Engineer: How does a nanobody grip a largely helical surface where small residues and hydrophobic patches lie among charged side chains? The target is 5-carboxymethyl-2-hydroxymuconate isomerase.

Target sequence: MPHLSLEYSANLRGKVDFTELCLKLRDAVLGTGLFEIGAIRVRAFEASAWAVADALPENGFVDMSFRIGKGRSQEEKKRAGEAIFSTATNAMSRLLETQNFALSLEIREIESTLSWKKNAMHDRLRKQ

Starting nanobody: EVQLVESGGGLVQAGGSLRLSCVASGITISDDVLAWYRQPPGNERDWVATIGPTFIFYADSVKGRFTVSRDNAKNTLYLQMNSLEPEDTATYYCWDFTNYIWGQGTLVTVSS

Computed backbone of the complex, before any changes:
Amino acid sequence: MPHLSLEYSANLRGKVDFTELCLKLRDAVLGTGLFEIGAIRVRAFEASAWAVADALPENGFVDMSFRIGKGRSQEEKKRAGEAIFSTATNAMSRLLETQNFALSLEIREIESTLSWKKNAMHDRLRKQ
Amino acid sequence: EVQLVESGGGLVQAGGSLRLSCVASGITISDDVLAWYRQPPGNERDWVATIGPTFIFYADSVKGRFTVSRDNAKNTLYLQMNSLEPEDTATYYCWDFTNYIWGQGTLVTVSS
């Protein structure tokens, strides 16, 4: 960890470049100074079926879940949340100007004793 | 070819100020997440400050004394360093998280 997951409604295809958004979000997470580059994963999942609010077909969403290890202060976690959320709001500003879009982010912490990891990228990237 | 080139380092007395520059060539940095790092003599590189499109962050050790900024017209990242202390002595590097590129560094020496 850190792992950032985006779930989005399929009606956002062509309205958001989710590959580019994942890259920008990776950069934002790194820019906090809180996380090592080799540990970062950002991914987007498309919902093929959804119902949002009053179920108008034009209603869409992006829900973000950020999972991290314990040990960071509340202020550090808020800094990470602000970097992620401001990056997302900037990238999706046109959708946020509509009356048909919801954007959310939450941060969840995992106990280190309940986390198992093997990550070969750490050895490669630490040599840089 | 893509390069980041730092300048503006030098010798300064404690309490003094310096402005570092990092000029990018071969890329446009206007939307990038950029950072300053420093490496004190005999030590590891430490994070100093980050500027992104929508956020700016500082390490606690420099908050209130250092200001990161960018000038998109000059394709340049800046670090304004005020109230310098001997502990700020280091080689300062710019870093581009978006393109994964380091500069070559500029030395800052703060004398007492």

Analyst: All structures and binding effects here are model predictions, and experiments might disagree. Numbering is sequential along each chain, with no antibody scheme.

Engineer: Does Ser30→Gly, in the binder's CDR1, do anything to predicted binding?

Analyst: Yes, it strengthens it, and this variant becomes the template. Neither residue makes steady contact with the target, so contacts don't explain the gain. Glycine may let the loop settle more comfortably.

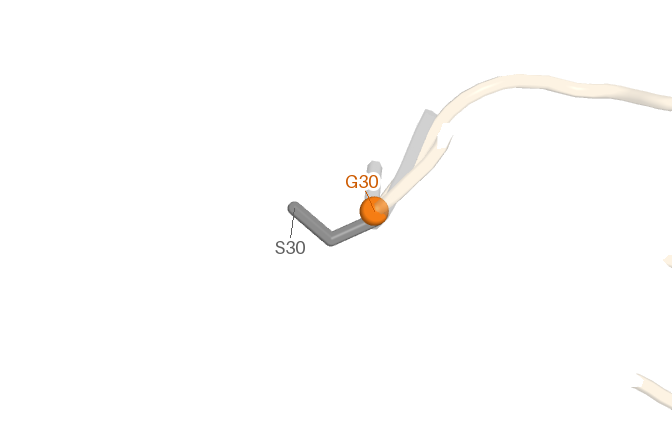
Ser30→Gly, with no target residue close enough to draw; close-ups show old side chains in gray, new ones in orange and target residues in blue. Dashes in these pictures mark polar contacts in a single prediction; the text counts only contacts that most of the models share.

Engineer: Tell me what Val33→Ile does to predicted affinity.

Analyst: It lowers it sharply. This CDR1 valine rests against the target's Asp27, while the isoleucine variant has no reliable docking. There may be no room for another carbon.

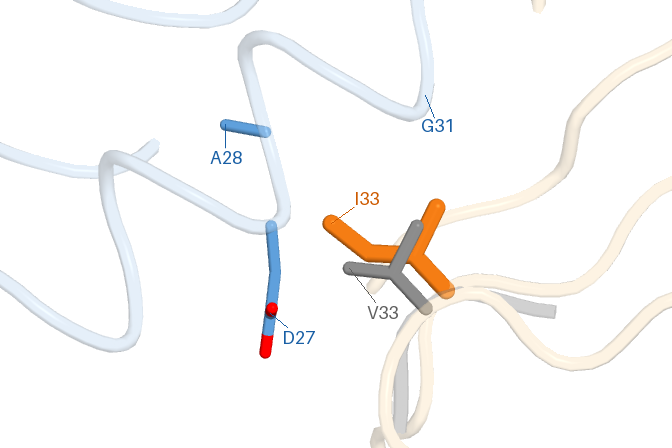
Val33→Ile beside target Asp27, Ala28 and Gly31.

Engineer: Should Phe57→Tyr, in CDR2, be considered a downgrade from the template?

Analyst: Yes, a large predicted downgrade. The phenylalanine lies against the target's Thr32, Arg79 and Ala83. With tyrosine the binding position is uncertain, perhaps because the added hydroxyl is hard to accommodate.

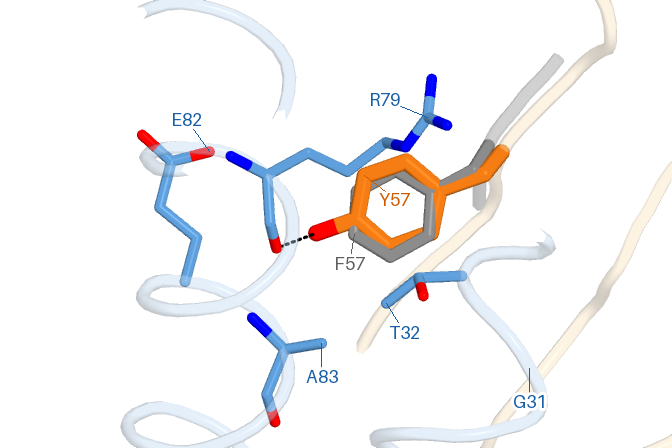
Phe57→Tyr with target Gly31, Thr32, Arg79, Glu82 and Ala83.

Engineer: Say what Thr50→Glu does to the modelled interaction.

Analyst: It loosens it greatly, leaving no dependable arrangement. This CDR2 threonine touches the target's Gly31 and hydrogen-bonds to its backbone. Glutamate is probably too long, and costly to bury with its charge.

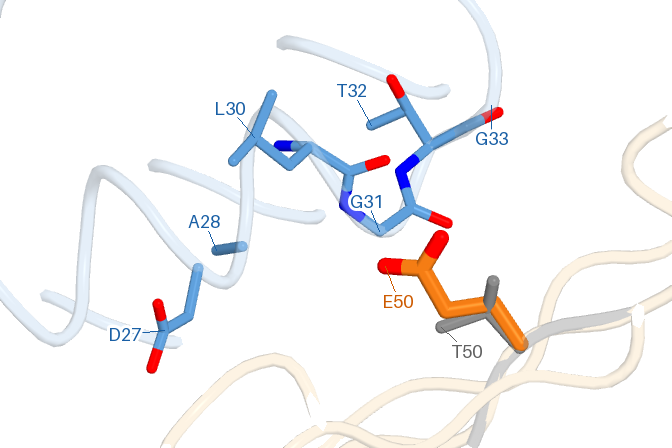
Thr50→Glu overlaid on the template's pose, with target Asp27, Ala28 and Leu30 through Gly33.

Engineer: Would you keep Thr50→Pro or drop it?

Analyst: Drop it; predicted binding suffers badly, and the docking is unresolved. Proline is compact but cannot donate a hydrogen bond to the target's Gly31, and it may distort the binder's backbone.

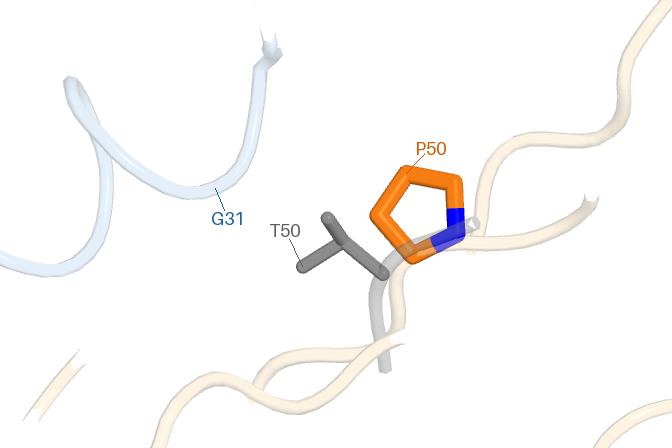
Thr50→Pro beside target Gly31.

Engineer: What happens to binding with Phe97→Gln, in CDR3?

Analyst: It likely goes far down. The ring covers the target's Asp27, Leu30 and Gly31, whereas the glutamine variant cannot be placed with confidence. A flexible amide seems a poor substitute for that broad nonpolar face.

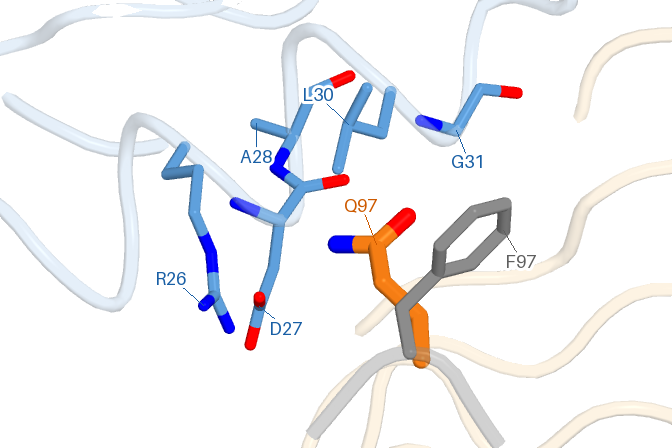
Phe97→Gln overlaid on the template's pose, with target Arg26, Asp27, Ala28, Leu30 and Gly31.

Engineer: Does Phe55→Gln do anything to predicted binding?

Analyst: Yes, it weakens it severely, and no trustworthy complex emerges. This CDR2 ring sits on the target's Ala28 and Ala83. Their small methyl groups presumably leave a hydrophobic hollow that glutamine fills poorly.

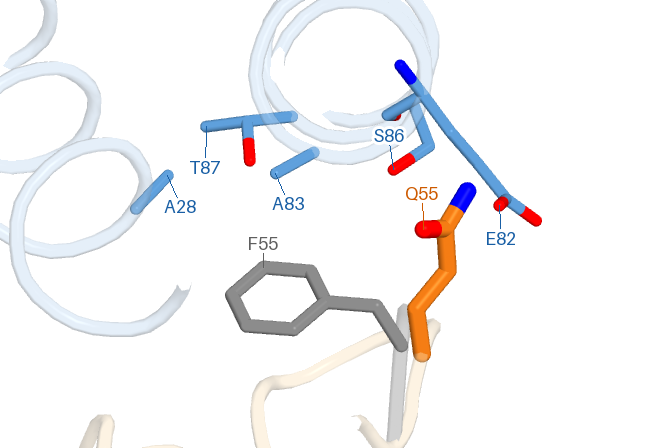
Phe55→Gln overlaid on the template's pose, with target Ala28, Glu82, Ala83, Ser86 and Thr87.

Engineer: Tell me what Phe97→His does to predicted affinity.

Analyst: It lowers it steeply, again without a settled docking. Histidine is aromatic but smaller and more polar, suggesting that the patch around the target's Leu30 and Gly31 needs hydrophobicity as well as flatness.

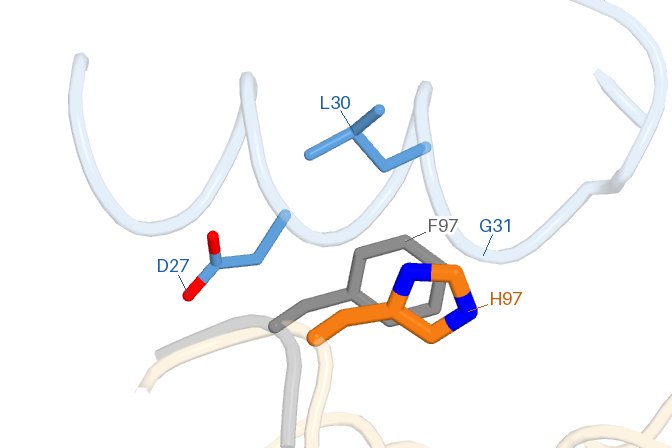
Phe97→His with target Asp27, Leu30 and Gly31.

Engineer: Is Thr98→Arg, in CDR3, a downgrade from the template?

Analyst: No, a predicted upgrade, and it is carried forward. Threonine hydrogen-bonds to the target's Asp27. Arginine forms salt bridges with both Glu20 and Asp27 and leans on Leu23, which apparently outweighs repulsion from the target's nearby Arg26.

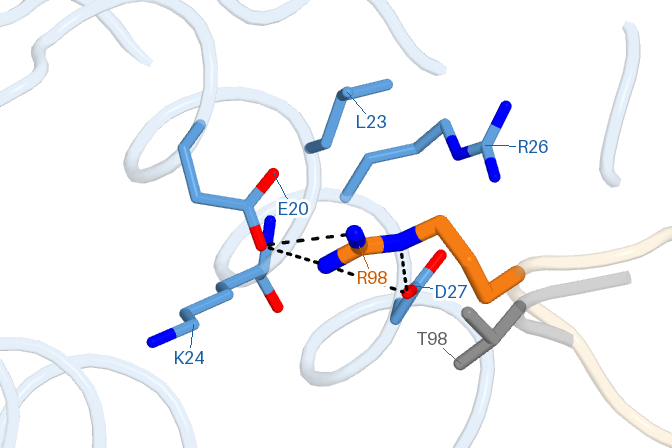
Thr98→Arg with target Glu20, Leu23, Lys24, Arg26 and Asp27.

Engineer: Say what Phe97→Glu does to the modelled interaction.

Analyst: It loosens it drastically, with no credible placement. In this template Phe97 keeps its packing and makes a backbone hydrogen bond to the target's Arg26. Glutamate would remove the hydrophobic cover and probably put negative charge beside Asp27.

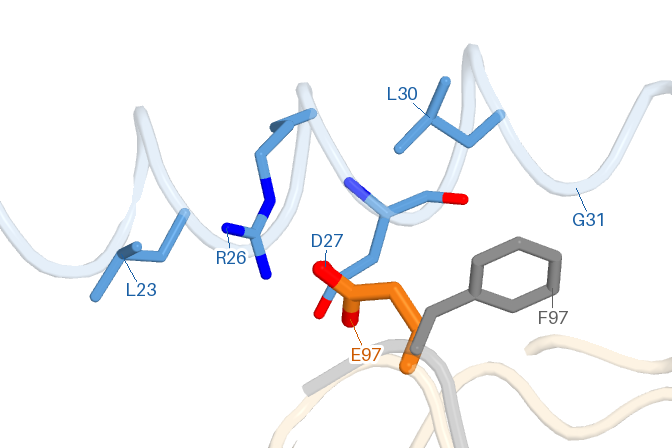
Phe97→Glu overlaid on the template's pose, with target Leu23, Arg26, Asp27, Leu30 and Gly31.

Engineer: Would you keep Thr54→His, in CDR2, or drop it?

Analyst: Drop it; predicted binding suffers. Threonine touches the target's Ser86 and Asn90 and hydrogen-bonds to Ser86. Histidine touches and bonds to Asn90 alone, and the binder's Arg98 comes off target Leu23. The bulkier ring may shift the fit.

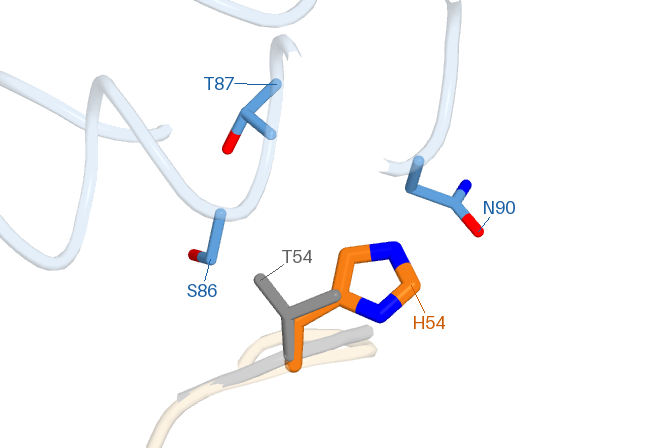
Thr54→His with target Ser86, Thr87 and Asn90.

Engineer: What happens to binding with Arg98→Ile?

Analyst: It likely falls a long way. Isoleucine merely touches the target's Asp27, forfeiting both salt bridges. Elsewhere, binder Trp47 leaves target Thr32 and Gly33, and binder Phe57 leaves Thr32. New contacts, from Thr54 to the target's Thr87 backbone and from Phe57 to its Glu82, evidently don't compensate.

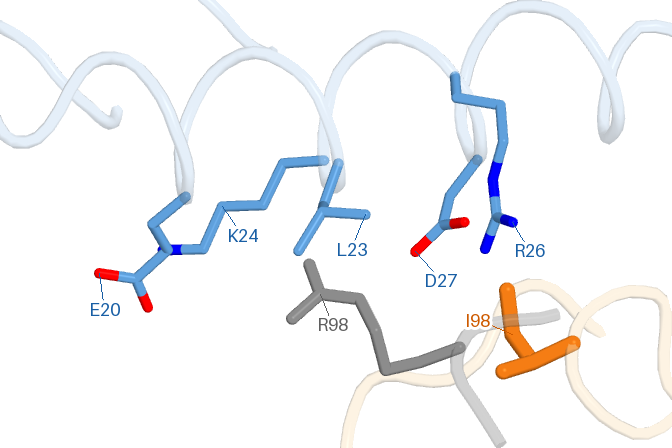
Arg98→Ile with target Glu20, Leu23, Lys24, Arg26 and Asp27.

Engineer: Does Tyr100→Arg, in CDR3, do anything to predicted binding?

Analyst: Not really, it's neutral, so the template stays. Tyrosine lies against the target's Ile37 and Leu125. Arginine gives that up and sits near the target's like-charged Arg124, so the packing seems to contribute little.

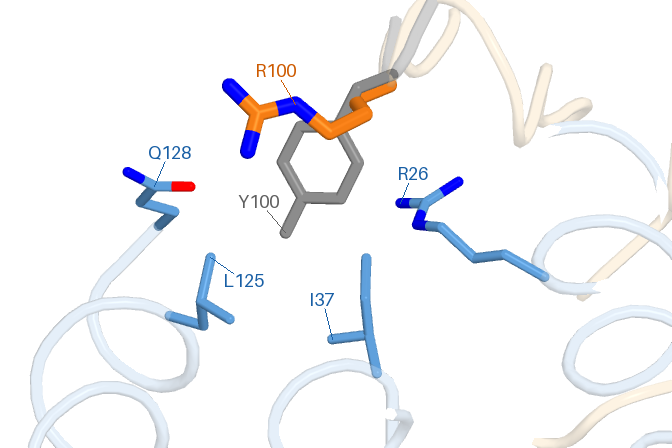
Tyr100→Arg with target Arg26, Ile37, Leu125 and Gln128.

Engineer: Tell me what Phe57→Tyr does to predicted affinity now that the template has Arg98.

Analyst: It lowers it sharply here too. This time tyrosine keeps the contacts with the target's Thr32, Arg79 and Ala83 and adds a hydrogen bond to the Arg79 backbone, while binder Tyr100 loses target Leu125. That hardly explains so large a drop; burying the hydroxyl may cost more than its bond returns.

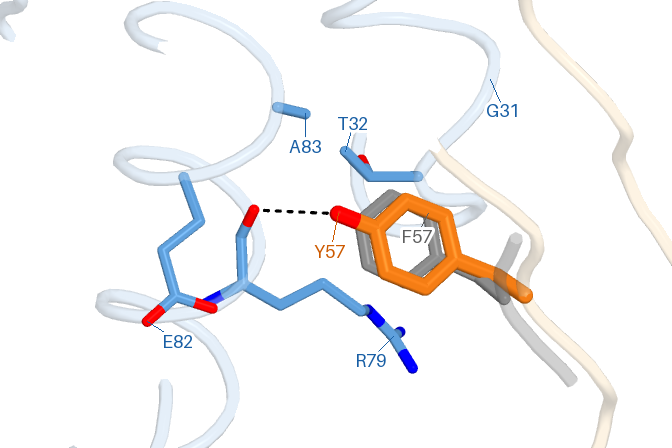
Phe57→Tyr with target Gly31, Thr32, Arg79, Glu82 and Ala83.

Engineer: Should Thr54→Ile be considered a downgrade?

Analyst: Yes, a predicted downgrade. Isoleucine is branched like threonine and still touches the target's Ser86 and Asn90, but the hydrogen bond to Ser86 is gone. That points to the hydroxyl as the useful feature.

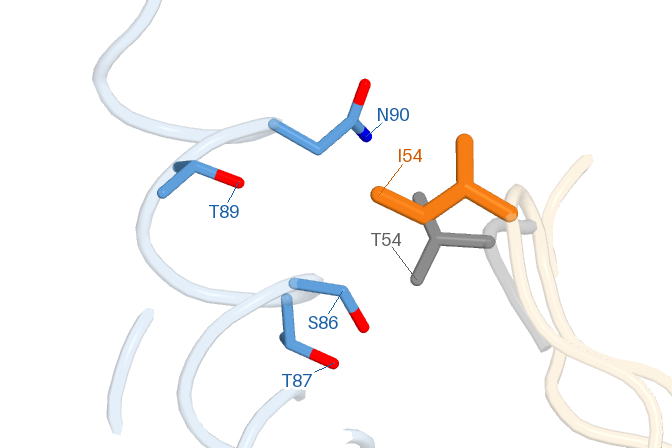
Thr54→Ile with target Ser86, Thr87, Thr89 and Asn90.

Engineer: Say what Thr50→Ser does to the modelled interaction.

Analyst: It tightens it, giving a new template. Serine keeps both the contact and the hydrogen bond with the target's Gly31, so the contacts don't explain the gain. Shedding a methyl while retaining the hydroxyl may ease a close fit.

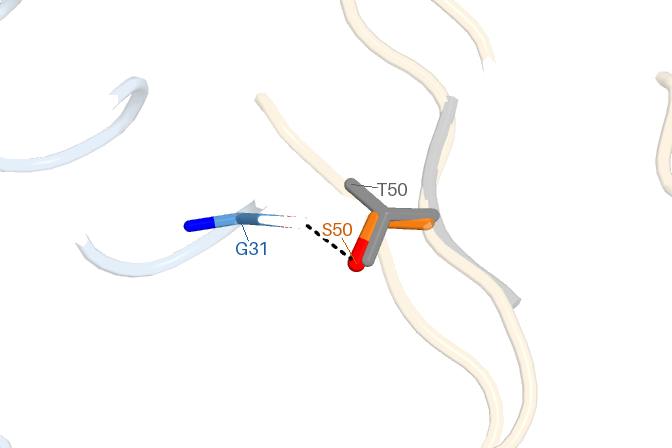
Thr50→Ser beside target Gly31.

Engineer: Would you keep Thr54→Asp or drop it?

Analyst: Drop it; predicted binding declines. Aspartate hydrogen-bonds to the target's Asn90 but loses the packing and the bond to Ser86. All three replacements here lose that bond, and bonding to Asn90 seems an inadequate trade.

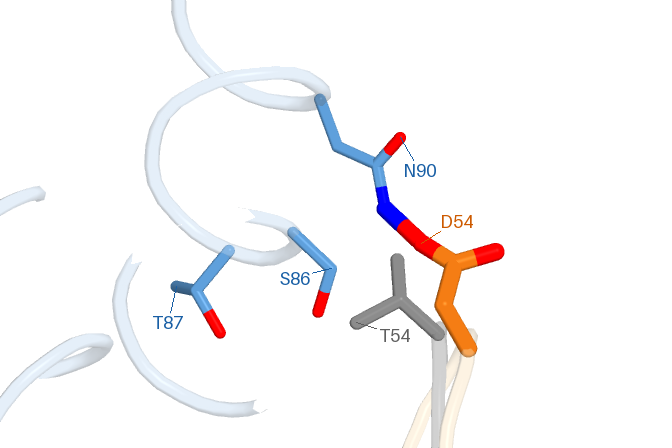
Thr54→Asp with target Ser86, Thr87 and Asn90.

Engineer: What happens to binding with Tyr100→Ser?

Analyst: It likely stays put, and the template keeps tyrosine. The ring meets the target's Ile37 and Leu125, with a hydrogen bond to Gln128, while serine only grazes Arg26. Those contacts again look dispensable.

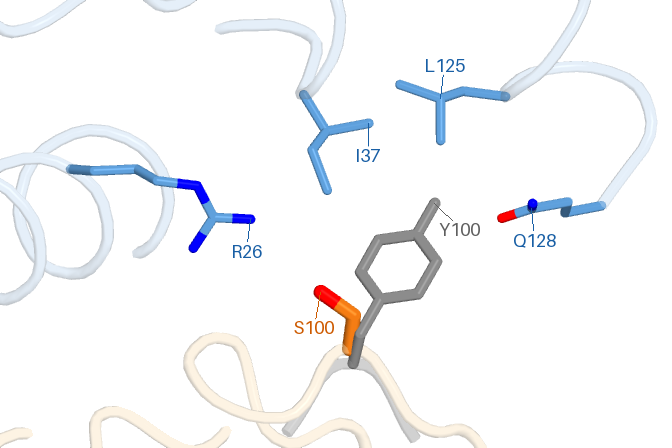
Tyr100→Ser with target Arg26, Ile37, Leu125 and Gln128.

Engineer: Which design comes out best overall?

Analyst: The one with Ser30→Gly + Thr50→Ser + Thr98→Arg. It is predicted to bind far better than the starting nanobody, with a confidently modelled interface.

Final sequence: EVQLVESGGGLVQAGGSLRLSCVASGITIGDDVLAWYRQPPGNERDWVASIGPTFIFYADSVKGRFTVSRDNAKNTLYLQMNSLEPEDTATYYCWDFRNYIWGQGTLVTVSS

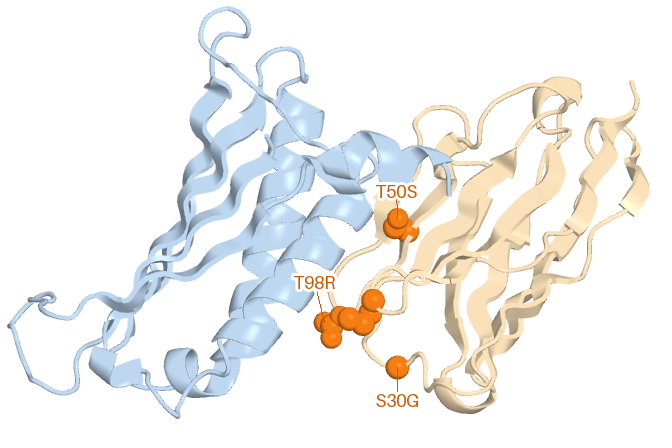
The whole final complex, with the target pale blue, the binder pale orange and side chains that differ from the start as orange spheres.

Engineer: What does this target want from a binder?

Analyst: The predictions favor phenylalanines at binder positions 55, 57 and 97, covering the target's helical surface around Ala28, Leu30, Gly31, Thr32 and Ala83. Beside them they favor small side chains with hydroxyls: Ser50 for the target's Gly31 backbone and Thr54 for its Ser86. Position 98 does best with arginine, whose long, positive side chain spans target Glu20 and Asp27.

Glycine is preferred at binder position 30, though it makes no steady contact, and position 100 tolerates very different residues. The predictions argue against more polar replacements for the three phenylalanines, even tyrosine at 57, and against extra bulk at 33, glutamate or proline at 50, losing the hydroxyl at 54, or trading the charge at 98 for a short hydrophobic side chain.